Our target is the biotin carboxyl carrier protein subunit of acetyl-CoA carboxylase from Bacteroidota. The site is a surface of strands and loops that mixes hydrophobic and charged side chains, and the binder is an antibody Fv.

The target sequence: MDQLIKAMGYADKKIQAFKELKAPMPGLILEIQVSEGQDIEEGDTLLILEAMKMENVIKAPGSGKVKRILLEKGAKVDKNEVIIEMA

The starting antibody: VH: EVKLVESGGGLVKPGGSLKLSCAASGFTDSKRLMSWVRQTADKRLEWVASIFTSGVEYYSGSVKGRFTISRDIARNILYLQMSSLRSEDTAMYYCARGENRSPTLPYWGQGTLVTVSA VL: DVVVTQTPLSLPVSLGDQASISCRSSQSLLDYFGVNDLEWYLQKPGQSPKLLIYKNKDRFSGVPDRFSGSGSGTDFTLKISRVEAEDLGVYYCFQSMQTRFTFGGGTKLEIK

In silico complex, binder last:
Amino acid sequence: MDQLIKAMGYADKKIQAFKELKAPMPGLILEIQVSEGQDIEEGDTLLILEAMKMENVIKAPGSGKVKRILLEKGAKVDKNEVIIEMA
Amino acid sequence: EVKLVESGGGLVKPGGSLKLSCAASGFTDSKRLMSWVRQTADKRLEWVASIFTSGVEYYSGSVKGRFTISRDIARNILYLQMSSLRSEDTAMYYCARGENRSPTLPYWGQGTLVTVSA
Amino acid sequence: DVVVTQTPLSLPVSLGDQASISCRSSQSLLDYFGVNDLEWYLQKPGQSPKLLIYKNKDRFSGVPDRFSGSGSGTDFTLKISRVEAEDLGVYYCFQSMQTRFTFGGGTKLEIK
Repeated sequence: MDQLIKAMGYADKKIQAFKELKAPMPGLILEIQVSEGQDIEEGDTLLILEAMKMENVIKAPGSGKVKRILLEKGAKVDKNEVIIEMA
Repeated sequence: EVKLVESGGGLVKPGGSLKLSCAASGFTDSKRLMSWVRQTADKRLEWVASIFTSGVEYYSGSVKGRFTISRDIARNILYLQMSSLRSEDTAMYYCARGENRSPTLPYWGQGTLVTVSA
Repeated sequence: DVVVTQTPLSLPVSLGDQASISCRSSQSLLDYFGVNDLEWYLQKPGQSPKLLIYKNKDRFSGVPDRFSGSGSGTDFTLKISRVEAEDLGVYYCFQSMQTRFTFGGGTKLEIK
């Protein structure tokens, strides 16, 4: 951890807390709104997941850069399956 | 300065069509999430449609199949093509835009009035 | 669709009073990361709606700190600690968790 970041009160695990997006429920990936290498901000739409005929907007809980997208539009997912990895 | 200006509202008969436009300026990224929201005379607000940064479109149940949201990215204009209009579609139509890729709507235009009446 | 219901429909106050507006959702708006997808908008007379609060608790830029959001899951409250004349208008809650996004029916804040 950078000493300057700690001194400024930024030294917590929130910077590192968002390492992956897991499916919050079983469903079908309808859309992926981000690309590998893309910088994202907290609240950005990452994907849209269909569960029980409802279209759930899955949002980023924090800032970061997308490392890998492990599943594609059209994939069926189970709860806790990893969809997106963060750098 | 962020600015959204709607136009194209007017009086139309039931079953008719109308195309609304929203000119956006003061934004550096014309691909952000954009929405139409309408307000009826009783002051209720209803989300109508959104177009996401990917180009994917979503519609309220009350307008799906009758309305089409679209945009001209180069000119930074959002459209709402309305067809098979009903009296229940009478409302002030607002264009709204997110701060980022969020469906949160910090920026709204002044609205354009659509009246559907025989 | 997710239904959000506001109470009261009309809220008469005196200037300087505290005001509280309730919004209840037909299903939880708490996402998997612990963030509530609930927003508050104010429409002053003759104006377009303006964003006040997002994520239930975060004030949008320029919004005075007398506005605060509380609650979680299905029950939310917007509080105004000391009502000023510029706060008068209609308040709407809004859910942004699921497409077919929905507004509450509105609460009119007005002077007694």

Numbering runs sequentially along each chain. Antibody residues are labelled heavy or light, and all others belong to the target. The structures are models, so every effect on binding is a prediction, not a measurement. Our baseline is the best design so far, initially the starting antibody.

## Design 1

With heavy Phe52→Leu, heavy Ser54→Thr and light Asp37→Leu, predicted binding is weaker. In the baseline, heavy Phe52 rests against Gln33, Thr45 and Ile48, heavy Ser54 hydrogen-bonds to Gln33, and light Asp37 forms a salt bridge with Lys59. Leucine cannot supply that charge, but the variant has no reliable pose to test this explanation.

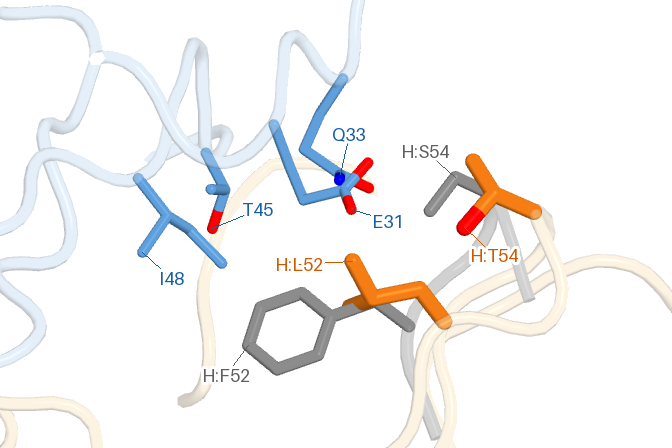
Heavy Phe52→Leu and Ser54→Thr overlaid on the baseline pose near Gln33, Thr45 and Ile48, with old side chains gray, new ones orange and target residues blue. Only one of the repeated predictions is pictured each time, with dashes for its possible hydrogen bonds; some don't hold up in repeat predictions, and the text doesn't count them.

## Design 2

Heavy Tyr58→Gln with light Gln27→Pro is predicted to weaken binding. The heavy tyrosine lies against Ile48 and Glu55, whereas light Gln27 only grazes Met54. Losing the ring may cost packing, though the new placement is uncertain.

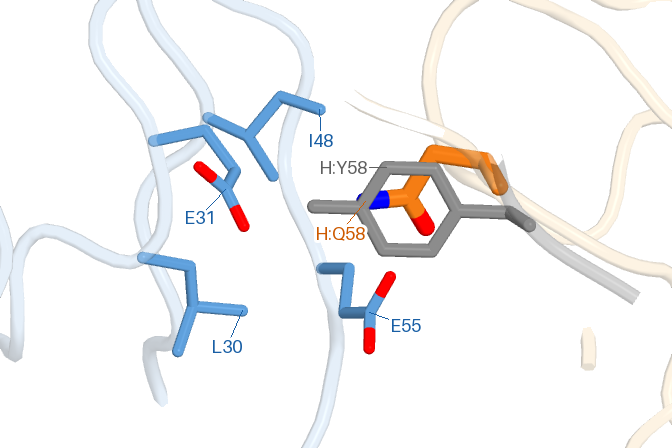
Heavy Tyr58→Gln near Ile48 and Glu55.

## Design 3

Next come light Gln27→Leu, Tyr32→Lys and Thr99→Ala, and the modelled interface deteriorates. No dependable pose emerges. Plausibly, lysine is a poor substitute for a ring against Pro24, and alanine offers nothing to replace threonine's side-chain contacts with Glu55.

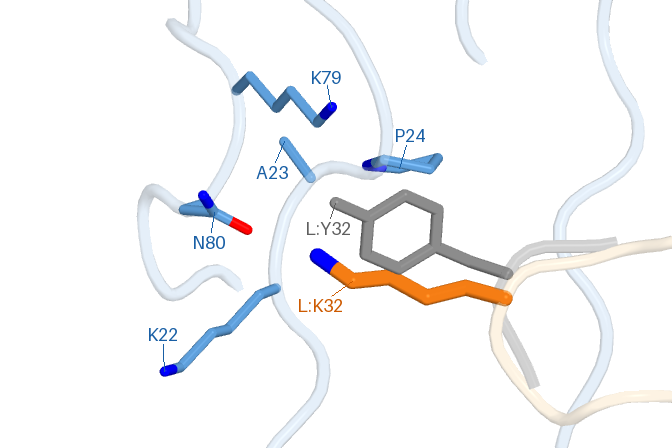
Light Tyr32→Lys overlaid on the baseline pose near Lys22 and Pro24.

## Design 4

Heavy Asn100→Gly and Ser102→Pro give weaker predicted binding. Glycine removes the side chain that hydrogen-bonds to Glu41, while proline constrains the backbone beside Gly43. Either could disturb CDR-H3, but the docking is too uncertain to tell.

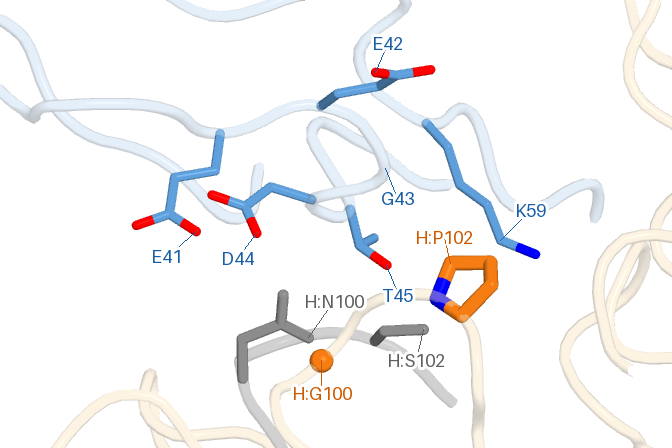
Heavy Asn100→Gly and Ser102→Pro near Glu41, Gly43 and Asp44.

## Design 5

When we combine heavy Phe52→Pro and light Phe33→Met, predicted binding is weaker. Two rings go at once: the heavy one against Gln33, Thr45 and Ile48, and the light one against Leu21 and Pro61. Lost packing is a reasonable guess, with no trustworthy pose to confirm it.

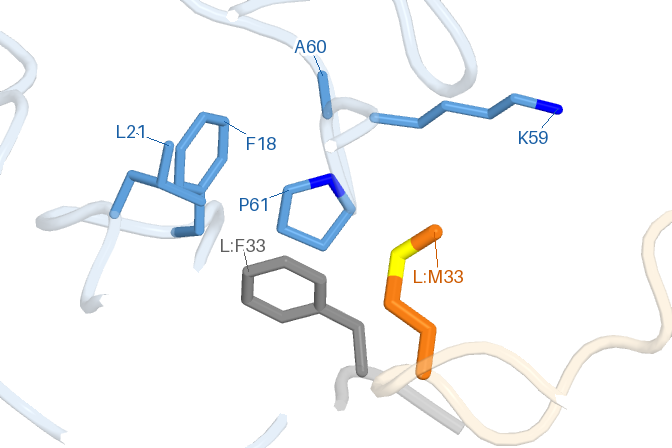
Light Phe33→Met near Leu21 and Pro61.

## Design 6

Heavy Asn100→His, heavy Arg101→Lys and light Phe33→Leu are together predicted to weaken binding. In the baseline, the heavy residues engage Glu41, Asp44 and Thr45, and the light ring covers Leu21 and Pro61. The variant's pose is unresolved, so we cannot single out a cause.

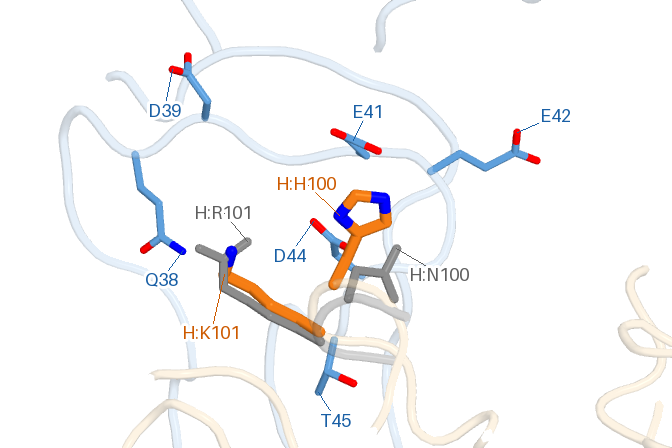
Heavy Arg101→Lys and Asn100→His near Glu41, Asp44 and Thr45.

## Design 7

With heavy Thr53→Ile, Ser102→Glu and Pro103→Leu, the modelled interface deteriorates. Heavy Thr53 only brushes Gln33, but heavy Pro103 sits against Lys59, and the glutamate would put negative charge beside an acidic loop. Repulsion or altered loop shape might matter, though the model cannot place this antibody reliably.

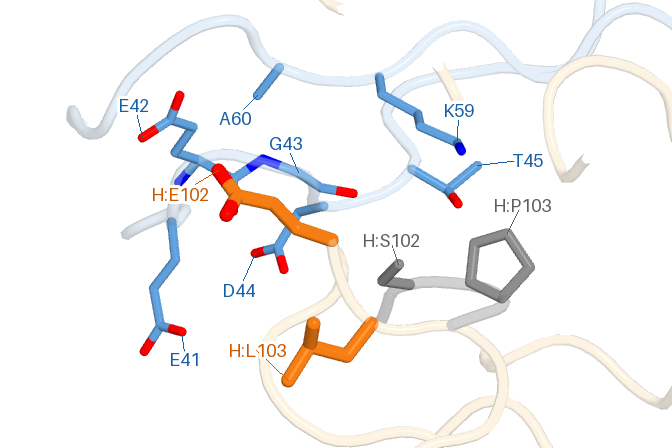
Heavy Ser102→Glu and Pro103→Leu overlaid on the baseline pose near Glu42, Asp44 and Lys59.

## Design 8

Now take heavy Ser54→Glu, light Val35→Thr and light Thr99→Leu: predicted binding is stronger. Light Leu99 gives up a side-chain hydrogen bond to Glu55, keeps the backbone one, and reaches Ile48 and Val57, natural partners for a hydrophobic side chain. Light Thr35 adds a hydrogen bond to Lys14 where valine had no steady contact, and heavy Glu54 packs against Gln33 instead of hydrogen-bonding. We cannot divide the credit, and all three enter the baseline.

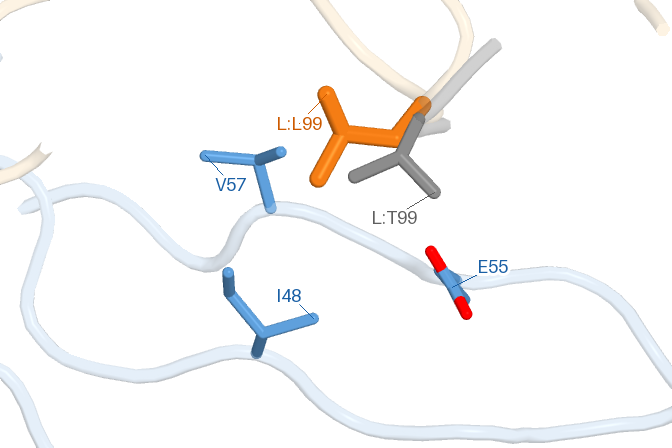
Light Thr99→Leu near Ile48, Glu55 and Val57.

## Design 9

Heavy Phe52→His, heavy Val56→Ile and light Phe33→Tyr make predicted binding much weaker. The baseline residues pack against Gln33 and Thr45, Glu31, and Leu21 and Pro61, respectively. Both rings become more polar, which may suit those contacts poorly, but no convincing pose is found.

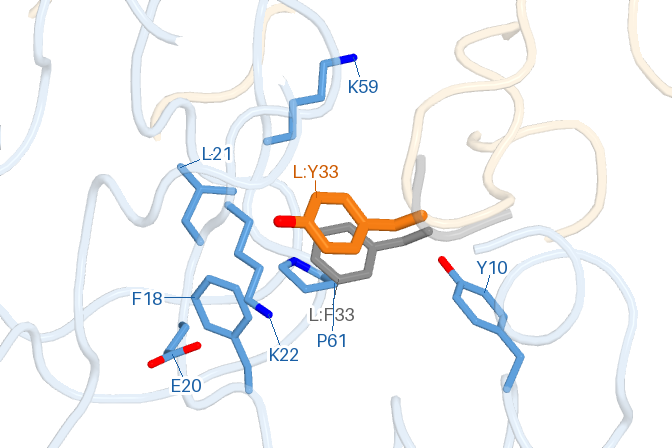
Light Phe33→Tyr overlaid on the baseline pose near Leu21 and Pro61.

## Design 10

Pairing heavy Arg101→Lys with light Asp37→Ile is predicted to weaken binding. Both original residues form salt bridges, to Asp44 and Lys59 respectively. Lysine keeps its charge, whereas isoleucine offers Lys59 nothing polar. That is only a possible explanation, since the pose is uncertain.

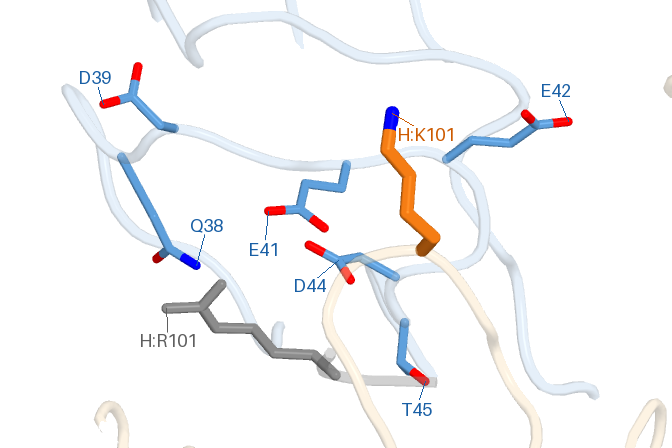
Heavy Arg101→Lys overlaid on the baseline pose near Asp44 and Thr45.

## Design 11

With light Asp37→Asn and Gln98→Tyr, the modelled interface improves. The asparagine trades the salt bridge to Lys59 for a hydrogen bond, suggesting that a polar partner can suffice here. The tyrosine loses glutamine's hydrogen bond to Asn56 but still packs against Met54 and Asn56, perhaps helped by its broad ring. Light Gln27 also settles against Met54. Both mutations join the baseline.

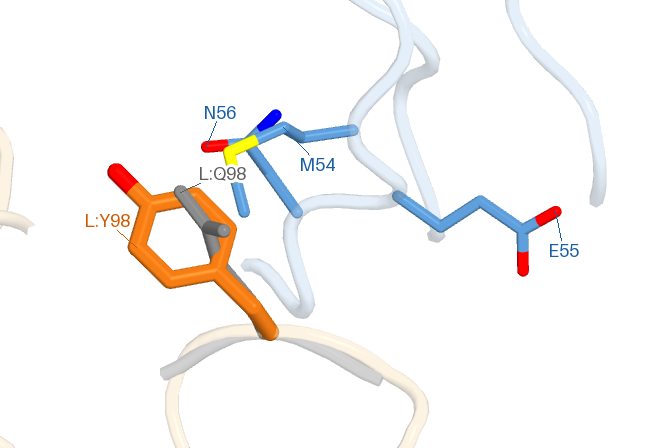
Light Gln98→Tyr near Met54 and Asn56.

## Design 12

For heavy Ser102→Trp with the reversal light Tyr98→Gln, predicted binding is far weaker. Where serine only skimmed the target, tryptophan presses against Glu42, Gly43 and Lys59, and the glutamine recovers its hydrogen bond to Asn56. But the antibody shifts, and heavy Arg101 loses its contacts with Asp44, including the salt bridge. The bulky ring may gain contacts at its neighbour's expense.

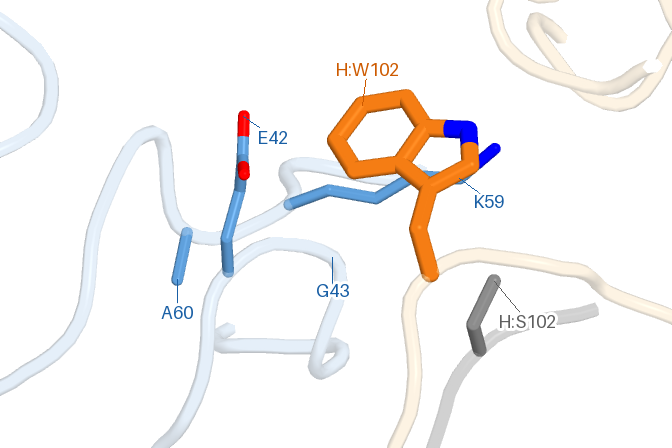
Heavy Ser102→Trp near Glu42, Gly43 and Lys59, with the old binder overlaid on the new pose.

## Design 13

Heavy Thr53→Ile, Tyr58→Arg and Arg101→Lys leave predicted binding about the same. The isoleucine adds packing on Gln33, and the new arginine exchanges packing on Ile48 for a salt bridge to Glu55. The lysine keeps the backbone hydrogen bonds to Asp44 and Thr45 but lacks the salt bridge. Gains and losses may cancel, and we keep the baseline.

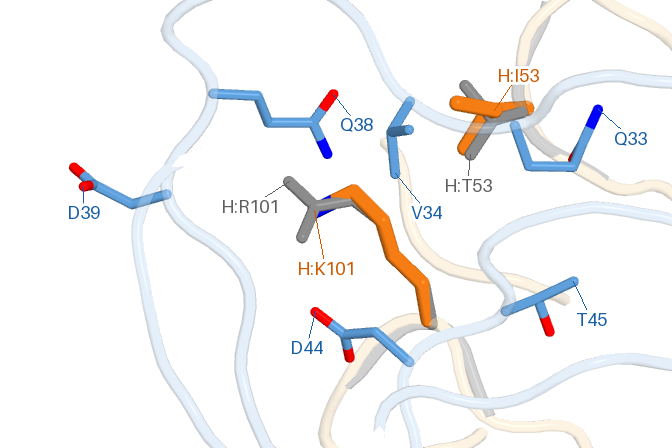
Heavy Arg101→Lys and Thr53→Ile near Gln33, Asp44 and Thr45.

## Design 14

The combination of heavy Tyr58→Met, heavy Arg101→His and light Tyr98→Phe is predicted to weaken binding. The phenylalanine preserves packing on Met54 and Asn56. However, the methionine leaves Ile48 and only grazes Glu31, and the histidine loses the Asp44 salt bridge and a hydrogen bond to Thr45. The pose shifts, and new CDR-H2 contacts with Gln33 and Ser35 apparently fail to compensate.

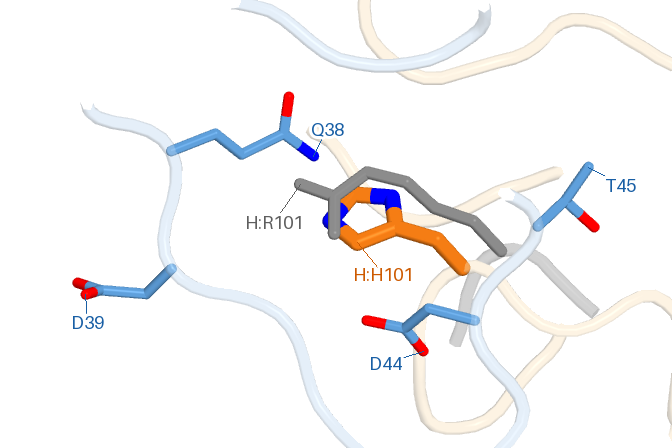
Heavy Arg101→His near Asp44 and Thr45.

## Design 15

With heavy Phe52→Trp, heavy Ser102→Thr and light Tyr98→Trp, the modelled interface deteriorates sharply. All three side chains grow, at positions facing Gln33 and Thr45, the Gly43 loop, and Met54 and Asn56. Crowding is conceivable, but we have no credible pose to inspect.

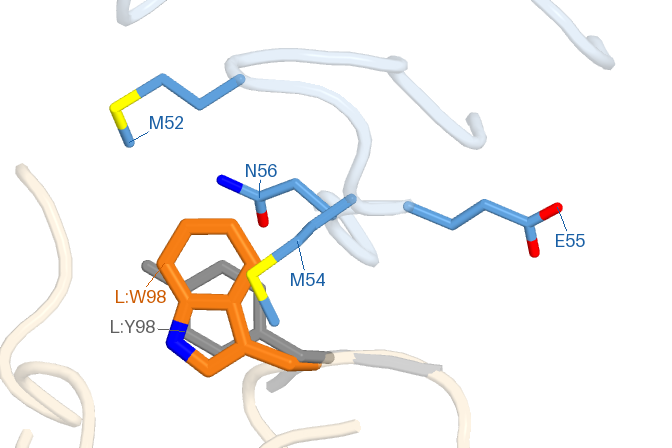
Light Tyr98→Trp near Met54 and Asn56.

## Design 16

Heavy Ser102→Asn, light Tyr32→Ile and light Phe101→Ala yield much weaker predicted binding. The asparagine rests on Gly43 and the isoleucine still meets Pro24, but the alanine no longer reaches Val57. That hydrophobic loss may matter, as may the loss of backbone hydrogen bonds from heavy Thr53 to Gln33 and heavy Arg101 to Thr45.

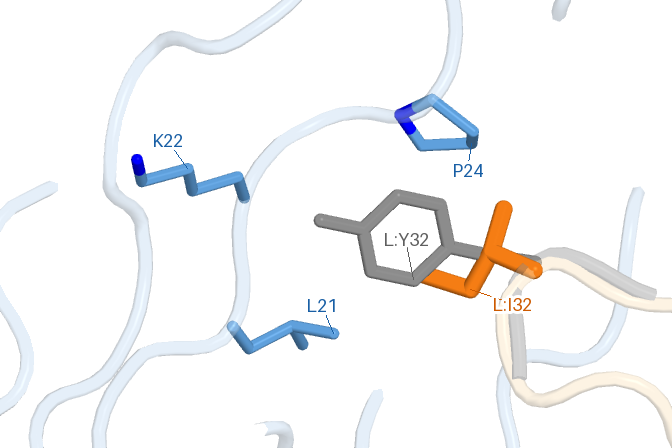
Light Tyr32→Ile near Leu21 and Pro24.

## Design 17

Light Tyr32→Met, Ser96→Asp and Arg100→Pro are predicted to strengthen binding. The flexible methionine extends the Pro24 contact to Leu21 and Ile58. The aspartate keeps a backbone hydrogen bond to Lys59 and replaces serine's side-chain hydrogen bond with a salt bridge. Neither residue at light 100 makes steady contact, so any effect there is presumably indirect. Heavy Phe52 also regains Ile48. The three mutations are carried forward together.

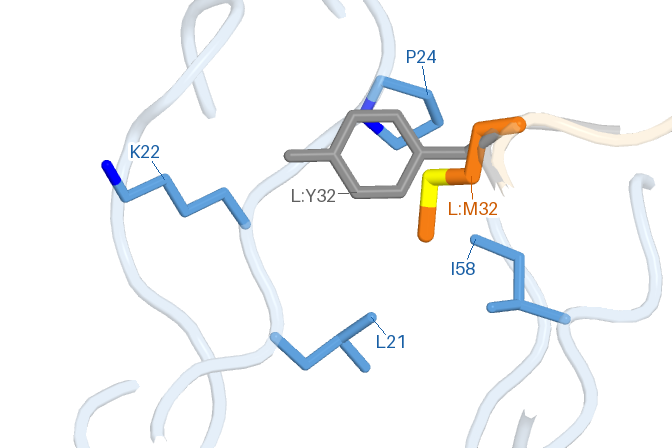
Light Tyr32→Met near Leu21, Pro24 and Ile58.

## What the target wants

Design 17 is the best overall, with a confidently modelled interface and far stronger predicted binding than the start. It carries heavy Ser54→Glu and light Tyr32→Met, Val35→Thr, Asp37→Asn, Ser96→Asp, Gln98→Tyr, Thr99→Leu and Arg100→Pro.

Its sequence: VH: EVKLVESGGGLVKPGGSLKLSCAASGFTDSKRLMSWVRQTADKRLEWVASIFTEGVEYYSGSVKGRFTISRDIARNILYLQMSSLRSEDTAMYYCARGENRSPTLPYWGQGTLVTVSA VL: DVVVTQTPLSLPVSLGDQASISCRSSQSLLDMFGTNNLEWYLQKPGQSPKLLIYKNKDRFSGVPDRFSGSGSGTDFTLKISRVEAEDLGVYYCFQDMYLPFTFGGGTKLEIK

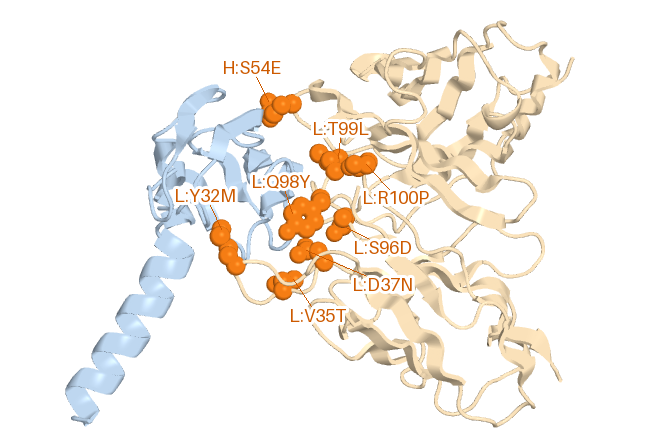
The final complex, with the target pale blue, the antibody pale orange and side chains that differ from the start as orange spheres.

The predictions favor hydrophobic coverage of the target's nonpolar patches: light Met32 and Phe33 around Leu21, light Leu99 and Phe101 over Val57, light Tyr98 against Met54, and heavy Phe52 and Tyr58 at Ile48. They also favor complementary polar partners: light Asp96 and Asn37 for Lys59, light Lys55 for Glu42, and heavy Asn100 and Arg101 for the loop around Asp44. Backbone hydrogen bonds from light 97 and 99 to Val57 and Glu55 help frame this interface.

They argue against replacing heavy Phe52 or light Phe33, putting a hydrophobic residue at light 37, trimming light Phe101, or enlarging heavy Ser102. Because every mutation came with others, these are tendencies of combinations, not proven effects of single residues.